The binder covers a surface built mostly from strands and their connecting loops, with hydrophobic patches lying among polar and charged side chains. This surface belongs to a DUF1934 domain-containing protein from Pseudobutyrivibrio, and the binder is a helical minibinder of 70 residues. All structures here are computer models, and all binding effects are predicted from them rather than measured.

Target sequence: MAGTSCKISLCSRQRMGGDQEISEESYLGSFIERGDKKYLSYKRTTEDGVVDCLISFNRREFTLTQKGSLSSKIELRPGEKTVNKYSTSVGNLSIEIFTRRYELIEQKDDIRIGIEYDIITGVDSIQTTMDIKVKIKGEA

Starting binder sequence: SEEEEAEEFLRLAEEKGPIVAALIAAAFQFNGEYEKFILKILEGKLTKEDVKKLPPSRLRFALKAVRSIR

In the starting model, the binder meets the target through helices 2, 3 and 5 and the loop at positions 29 to 33. Each round makes replacements in the current lead, the best binder so far.

Round 1 changes Glu35 to Trp in helix 3, where the glutamate forms a salt bridge with target Arg44 and rests against target Leu70. For binding to the target, the replacement is predicted to be neutral. The tryptophan keeps the Leu70 contact but loses the salt bridge, and binder Ile38 comes away from Leu70. The charge pair seems dispensable, and the starting design stays.

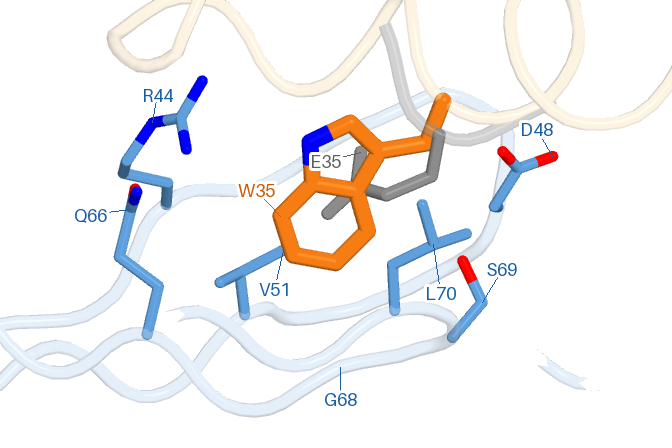
Glu35 to Trp near target Arg44 and Leu70, with the old side chain gray, the new one orange and target residues blue. Each close-up shows one of several predicted models, with close polar atoms joined by dashes; a bond that most other predictions lack is treated as absent in the text.

Round 2 changes Ser68 to Met in helix 5 and Ile69 to His just beyond it. The serine hydrogen-bonds to target Thr121, which the isoleucine only grazes. Predicted affinity for this variant stays about the same. Met68 trades the hydrogen bond for contact with target Met16 and Asp124, while His69 settles against target Thr121. Gains and losses may cancel, and neither replacement is kept.

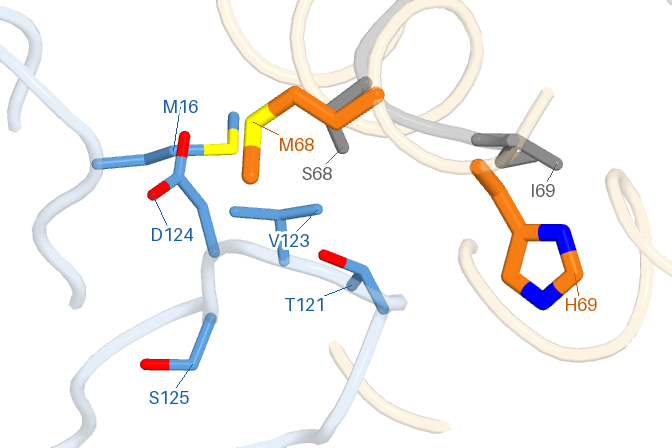
Ser68 to Met and Ile69 to His, with target Met16, Thr121 and Asp124.

Round 3 changes Ala26 to Ile in helix 2 and Arg58 to Thr in helix 5. The old residues touch target Ile119 and Glu21, respectively. With both installed, the design is expected to be an inferior binder, and it is dropped. Ile26 still meets Ile119, and Thr58 adds hydrogen bonding to Glu21, so the contacts do not explain the decline. Extra bulk at 26 or the lost positive charge at 58 could be responsible.

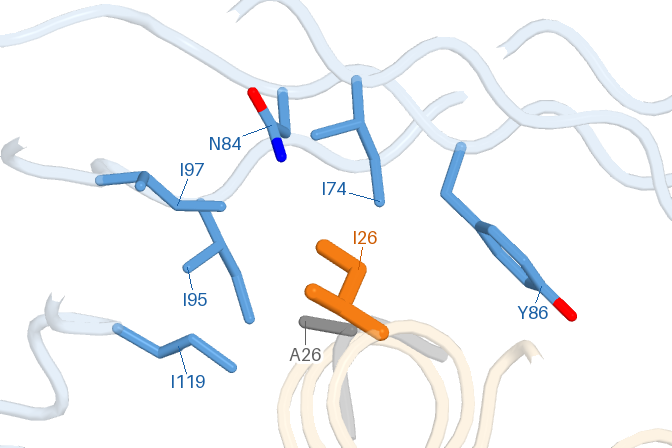
Ala26 to Ile, with target Tyr86, Ile95 and Ile119.

Round 4 changes Lys36 to Asp in helix 3, where the lysine lies against target Asp48 in a salt bridge. For this variant, computed affinity relative to the current lead stays level. The aspartate finds no stable partner on the target. Since even reversing the charge has little effect, the original pairing probably contributes little.

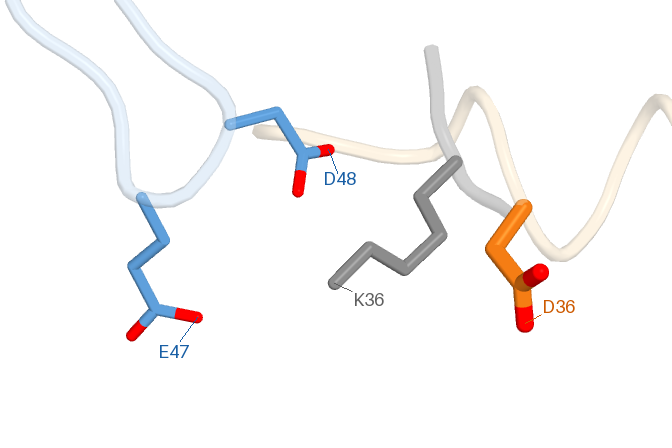
Lys36 to Asp, with target Glu47 and Asp48.

Round 5 changes Glu35 to Ile and Arg58 to Lys. The glutamate engages target Arg44 and Leu70, and the arginine touches target Glu21. With these replacements, the complex is predicted to form about as readily. Ile35 makes only glancing contacts, while Lys58 forms a salt bridge with Glu21 and binder Arg60 forms one with target Asp19. Lysine appears an adequate substitute beside this acidic stretch, but the lead is unchanged.

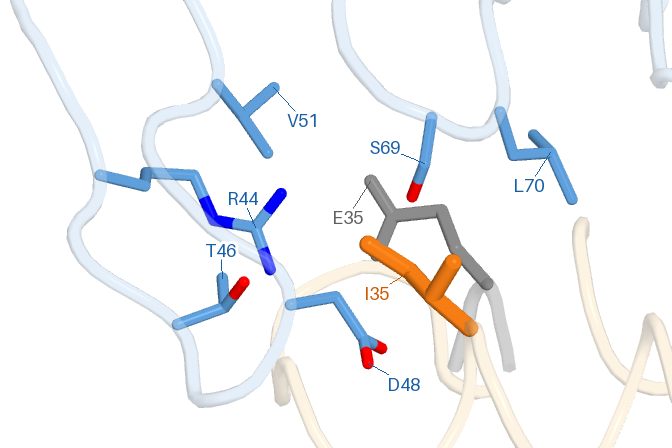
Glu35 to Ile, with target Arg44, Thr46 and Leu70.

Round 6 changes Ala22 to Gly and Ala27 to Leu, both in helix 2. Ala22 skims target Tyr86 and residues 93 to 95, and the backbone of Ala27 hydrogen-bonds to target Gln14. For modelled binding, the pair is neutral, and it is not kept. Leu27 retains that bond and reaches target Ile126, but binder Ala65 loses its own contact there. Glycine tends to loosen helices, which might mask a benefit from the leucine.

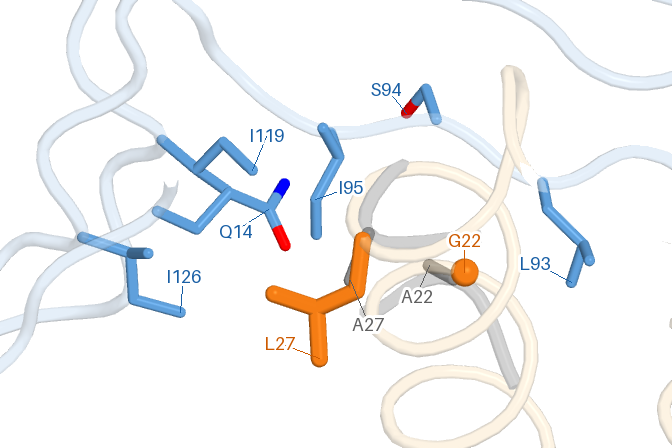
Ala27 to Leu and Ala22 to Gly, with target Gln14, Ile95 and Ile126.

Round 7 changes Lys36 to Glu, again replacing the salt-bridge partner of target Asp48. Predicted affinity remains much the same. The glutamate sits near the like charges of target Glu47 and Asp48, and elsewhere binder Ser68 gains a backbone hydrogen bond to target Val123. Water may screen the repulsion at this target loop, which would also fit the aspartate result. Lys36 stays.

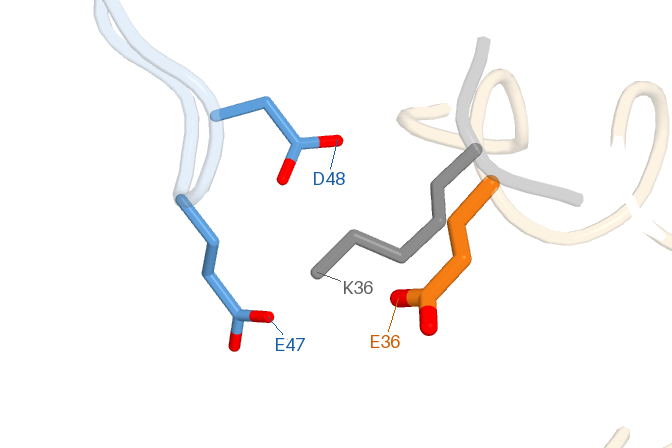
Lys36 to Glu, beside target Glu47 and Asp48.

Round 8 changes Ala26 to Val, Ala27 to Pro, Leu42 to Val and Ala65 to Trp, across helices 2, 3 and 5. The alanines contact target Ile119, Gln14 and Ile126, respectively, and the leucine covers target Thr88, Val90 and Leu93. With all four installed, the design is predicted to be a far inferior binder. It cannot be placed reliably on the target, so its contacts are unknown. Proline disrupting helix 2 is a plausible cause, as is crowding by tryptophan, but neither is tested alone.

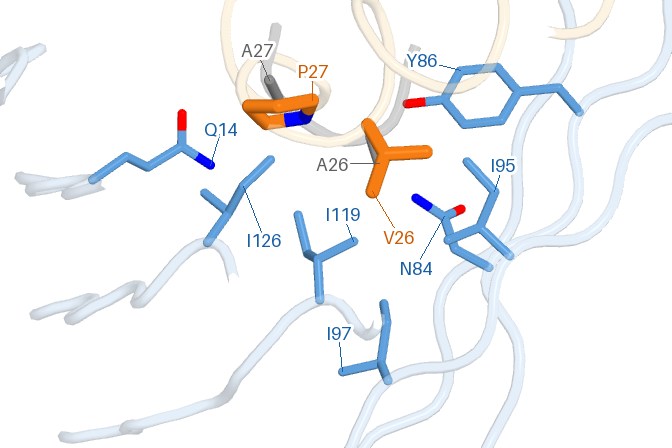
Ala26 to Val and Ala27 to Pro, with target Gln14, Ile119 and Ile126.

Round 9 changes Gln29 to Phe in the binder's loop. The glutamine touches target Ile74, and its backbone hydrogen-bonds to target Gln66. Relative to the current lead, modelled affinity holds level. The ring lies against target Gln66, Leu70 and Ser72, while binder Glu35 loses its salt bridge to target Arg44. Added packing may make up for the lost polar contacts, and Gln29 stays.

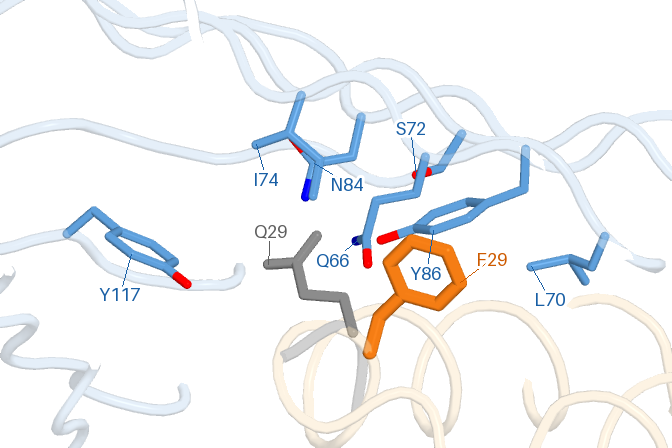
Gln29 to Phe, with target Gln66, Leu70 and Ser72.

Round 10 changes Leu23 to Trp, Lys36 to His, Ser57 to Asp and Ile69 to Asn. From helix 2, Leu23 nestles among target Ile95, Thr121 and Ile126. Lys36 pairs with target Asp48, Ser57 in helix 5 hydrogen-bonds to target Glu21, and Ile69 brushes target Thr121. After these replacements, the complex is expected to form less readily. Trp23 touches target Ile120 and Thr121 but leaves Ile95 and Ile126, and Asp57 loses the bond to Glu21. Poor fit of the large ring or repulsion between the acids seems likeliest, since positions 36 and 69 tolerate other replacements.

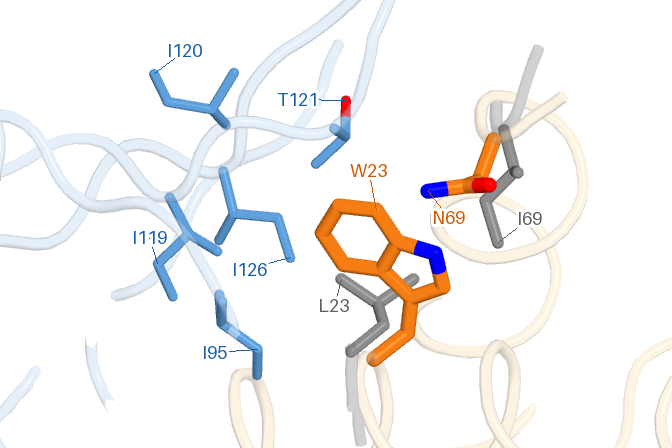
Leu23 to Trp and Ile69 to Asn, with target Ile95, Thr121 and Ile126.

Round 11, still on the starting design, changes Ala27 to Ser, at the backbone hydrogen bond to target Gln14. For binding, the computed effect is neutral. The serine loses that bond and only skirts target Gln14, Ile119 and Ile126. A small side chain here, polar or not, probably gains little from the two isoleucines. The alanine stays.

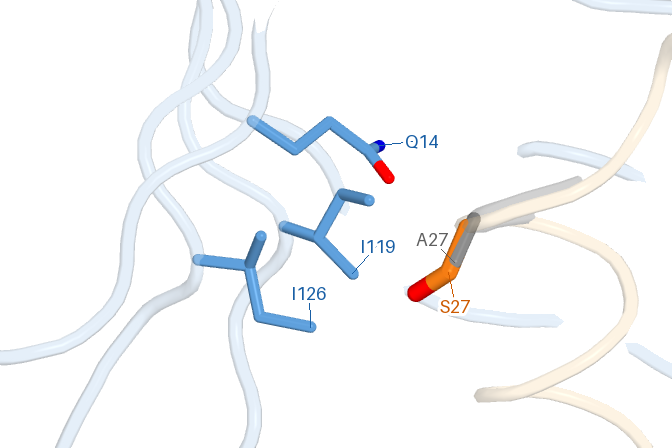
Ala27 to Ser, with target Gln14, Ile119 and Ile126.

Round 12 changes Phe30 to Leu in the loop and Leu42 to Ala in helix 3. The phenylalanine contacts target Leu64 and Met130, and Leu42 contacts target Thr88, Val90 and Leu93. Predicted affinity goes up, and this variant becomes the current lead. Leu30 keeps only Met130, and Ala42 hardly reaches the target. Binder Gln29 shifts its packing from target Ile74 to Gln66, and binder Glu43 gains a hydrogen bond to target Ser89. Smaller side chains may let their neighbours seat better, though the credit cannot be divided between the two.

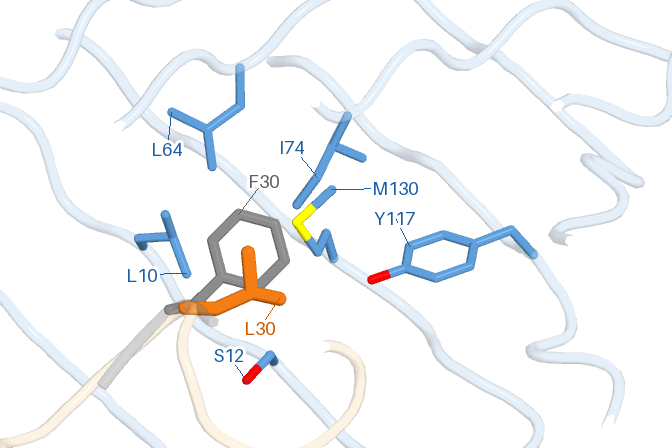
Phe30 to Leu, with target Leu64, Ile74 and Met130.

Round 13 changes Glu43 to Tyr in helix 3 and Phe61 to Trp in helix 5. The glutamate hydrogen-bonds to target Ser89, and the phenylalanine lies across target Gln14, Arg15, Met16, Asp19, Gln20, Glu21 and Ile126. With both in place, the model predicts a far inferior binder. Tyr43 keeps the hydrogen bond, but Trp61 loses Arg15, Met16 and Glu21, and binder residues 29, 35 and 58 lose polar contacts. The larger ring may fit this site poorly, although the tyrosine could share the blame.

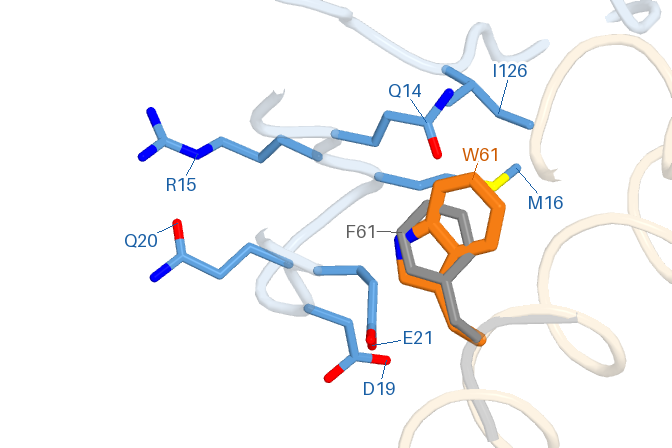
Phe61 to Trp, with target Gln14, Met16, Asp19 and Glu21.

Round 14 changes Ala26 to Ile, Glu35 to Ala, Ile38 to His and Arg58 to Gly. In the current lead, Ala26 contacts target Tyr86 and Ile119, Glu35 pairs with target Arg44, Ile38 in helix 3 rests on target Leu70, and Arg58 bonds to target Glu21 and Ser23. For this variant, computed affinity falls sharply. Ala35 and Gly58 lose their salt bridges, and Ile26 widens its packing but loses a backbone hydrogen bond to Tyr86, which now bonds to His38. As in round 3, bulk at 26 coincides with lost charge at 58, so both remain suspects.

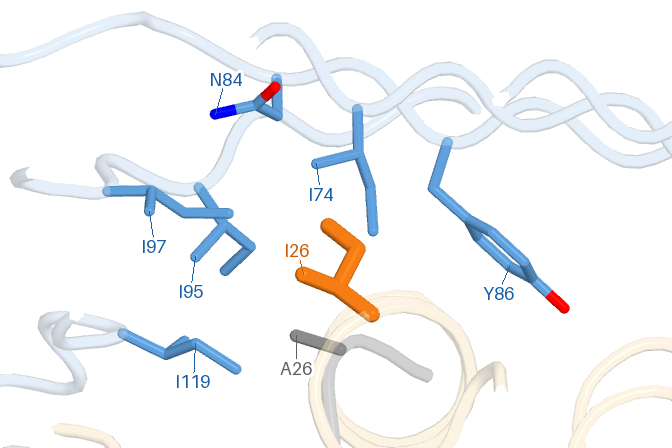
Ala26 to Ile, with target Asn84, Tyr86, Ile95 and Ile119.

Round 15 changes Ala27 to Ile, where the alanine's backbone hydrogen-bonds to target Gln14. For binding to the target, the replacement is predicted to be beneficial, and it joins the current lead. Ile27 keeps the bond and packs against target Gln14 and Ile126, while binder Ala65 gains contact with target Met16. It probably fills space that alanine and serine leave open. Leucine also reaches Ile126 in round 6, but its different shape, the accompanying glycine or the earlier lead may account for the lack of gain there.

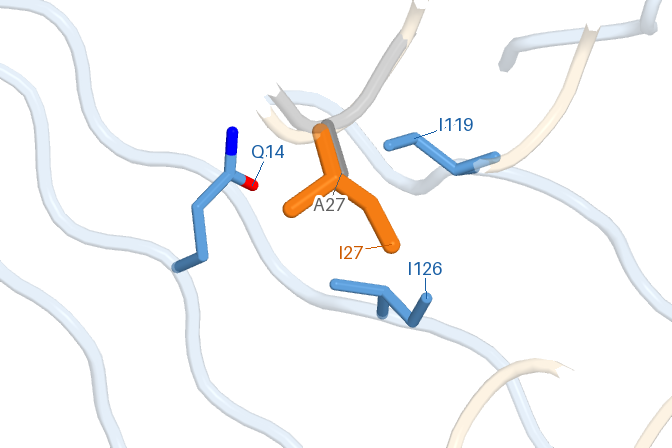
Ala27 to Ile, with target Gln14, Ile119 and Ile126.

Round 16 changes Arg58 to Lys and Ile69 to Leu. The arginine holds target Glu21 through packing, a backbone hydrogen bond and a salt bridge, and also bonds to target Ser23; the isoleucine grazes target Thr121. For predicted binding, the pair is neutral and is not carried forward. Lys58 retains only the salt bridge, and Leu69 rests on Thr121. Together with round 5, this suggests that charge is what matters most at position 58.

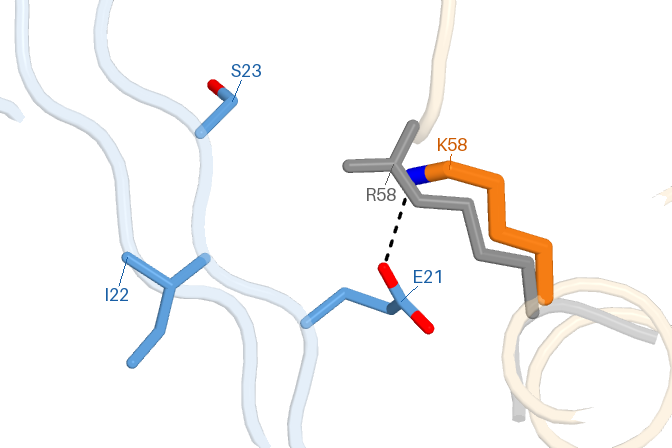
Arg58 to Lys, with target Glu21, Ile22 and Ser23.

Round 17 changes Leu39 to Arg and Glu43 to Thr in helix 3. The leucine sits among target Ser69, Leu70 and Thr88, and the glutamate contacts target Ser89 and Val90. Predicted affinity goes down steeply. Arg39 hydrogen-bonds to Ser69 and keeps Leu70 but leaves Thr88, and Thr43 scarcely reaches Ser89. Binder Ile19 and Ala22 also part from target Ile95. A long, charged side chain at 39 may disturb how the binder sits, though its effect cannot be separated from the threonine's.

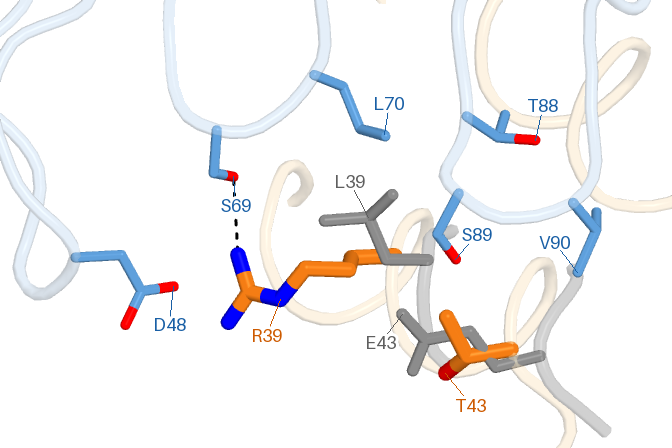
Leu39 to Arg and Glu43 to Thr, with target Ser69, Leu70, Thr88 and Ser89.

Round 18 changes Asn31 to Thr and Glu33 to Asp in the loop, and Glu35 to Asp and Glu43 to Ser in helix 3. Asn31 touches target Ser23 and Glu25, Glu33 has no lasting partner, Glu35 engages target Arg44 and Leu70, and Glu43 meets target Ser89 and Val90. With these installed, the design is expected to be a superior binder and becomes the current lead.

Thr31 hydrogen-bonds to target Ser23. Asp33 touches target Thr46 and bonds to the backbone of target Glu47, despite their like charges. Asp35 keeps its partners and adds Thr46, while Ser43 retains only Val90. The loop's backbone also gains hydrogen bonds to target Glu25 and Arg44. Shorter side chains may let the loop fit more closely, but the gain belongs to the set.

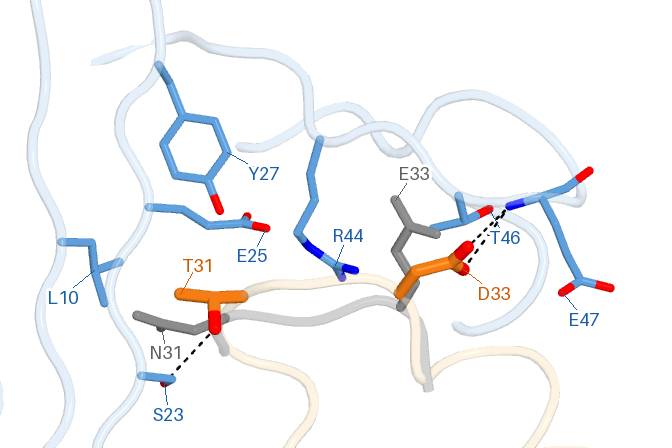
Asn31 to Thr and Glu33 to Asp, with target Ser23, Glu25, Thr46 and Glu47.

Round 19 changes Ile19 to Ala, Gln29 to Glu, Leu39 to Asn and Ile69 to Leu. Ile19 in helix 2 touches target Ile95, and Gln29 hydrogen-bonds to target Arg44, Gln66, Leu70 and Ser72. Leu39 contacts target Ser69, Leu70 and Thr88, and Ile69 skims target Thr121. Predicted affinity stays level with the current lead, which is retained. Ala19 loses its contact, Glu29 adds a salt bridge to Arg44, and Asn39 keeps Thr88 while bonding to the backbone of target Ser69 and Ser89. New polar contacts may offset the lost packing.

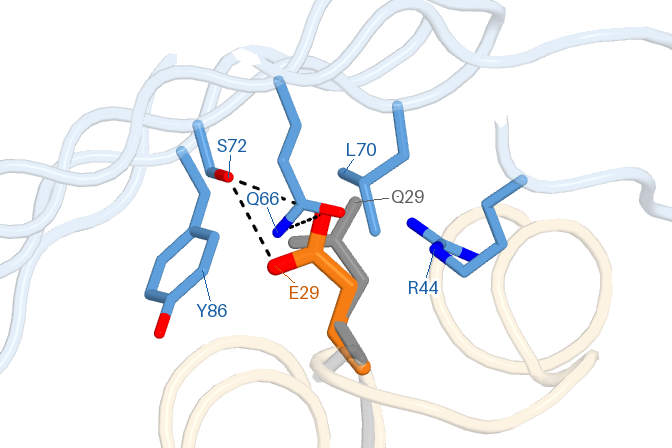
Gln29 to Glu, with target Arg44, Gln66 and Ser72.

The best design overall comes from round 18, and it is predicted to bind far better than the start. It carries Ala27 to Ile, Phe30 to Leu, Asn31 to Thr, Glu33 to Asp, Glu35 to Asp, Leu42 to Ala and Glu43 to Ser.

Final binder sequence: SEEEEAEEFLRLAEEKGPIVAALIAAIFQLTGDYDKFILKIASGKLTKEDVKKLPPSRLRFALKAVRSIR

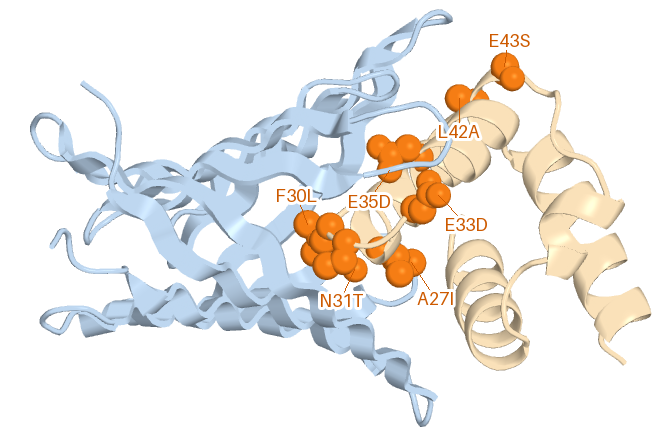
The whole final complex, with the target pale blue, the binder pale orange and side chains that differ from the start as orange spheres.

Against the target's hydrophobic patch of Ile95, Ile119 and Ile126, the predictions favor aliphatic side chains of matched size on binder helix 2: leucine at 23, alanine at 26 and isoleucine at 27, the only replacement to improve the lead alone. In the binder's loop and helix 3, they favor leucine at 30 against target Met130, short polar residues at 31, 33 and 35 facing target Ser23, Glu47 and Arg44, and small residues at 42 and 43, all supported only in combination. Binder Gln29 and Leu39 contact the region around target Leu70, though both admit alternatives. On helix 5, they favor phenylalanine at 61 across the target's Gln14 to Glu21 segment, and a positive charge at 58 beside target Glu21.

Binder positions 35, 36, 68 and 69 appear tolerant, and a modelled salt bridge is not always one that matters. On the evidence of grouped replacements, the predictions favor avoiding tryptophan at binder positions 23, 61 and 65, larger residues at 26, proline in helix 2, arginine at 39, an acid at 57 and loss of the charge at 58.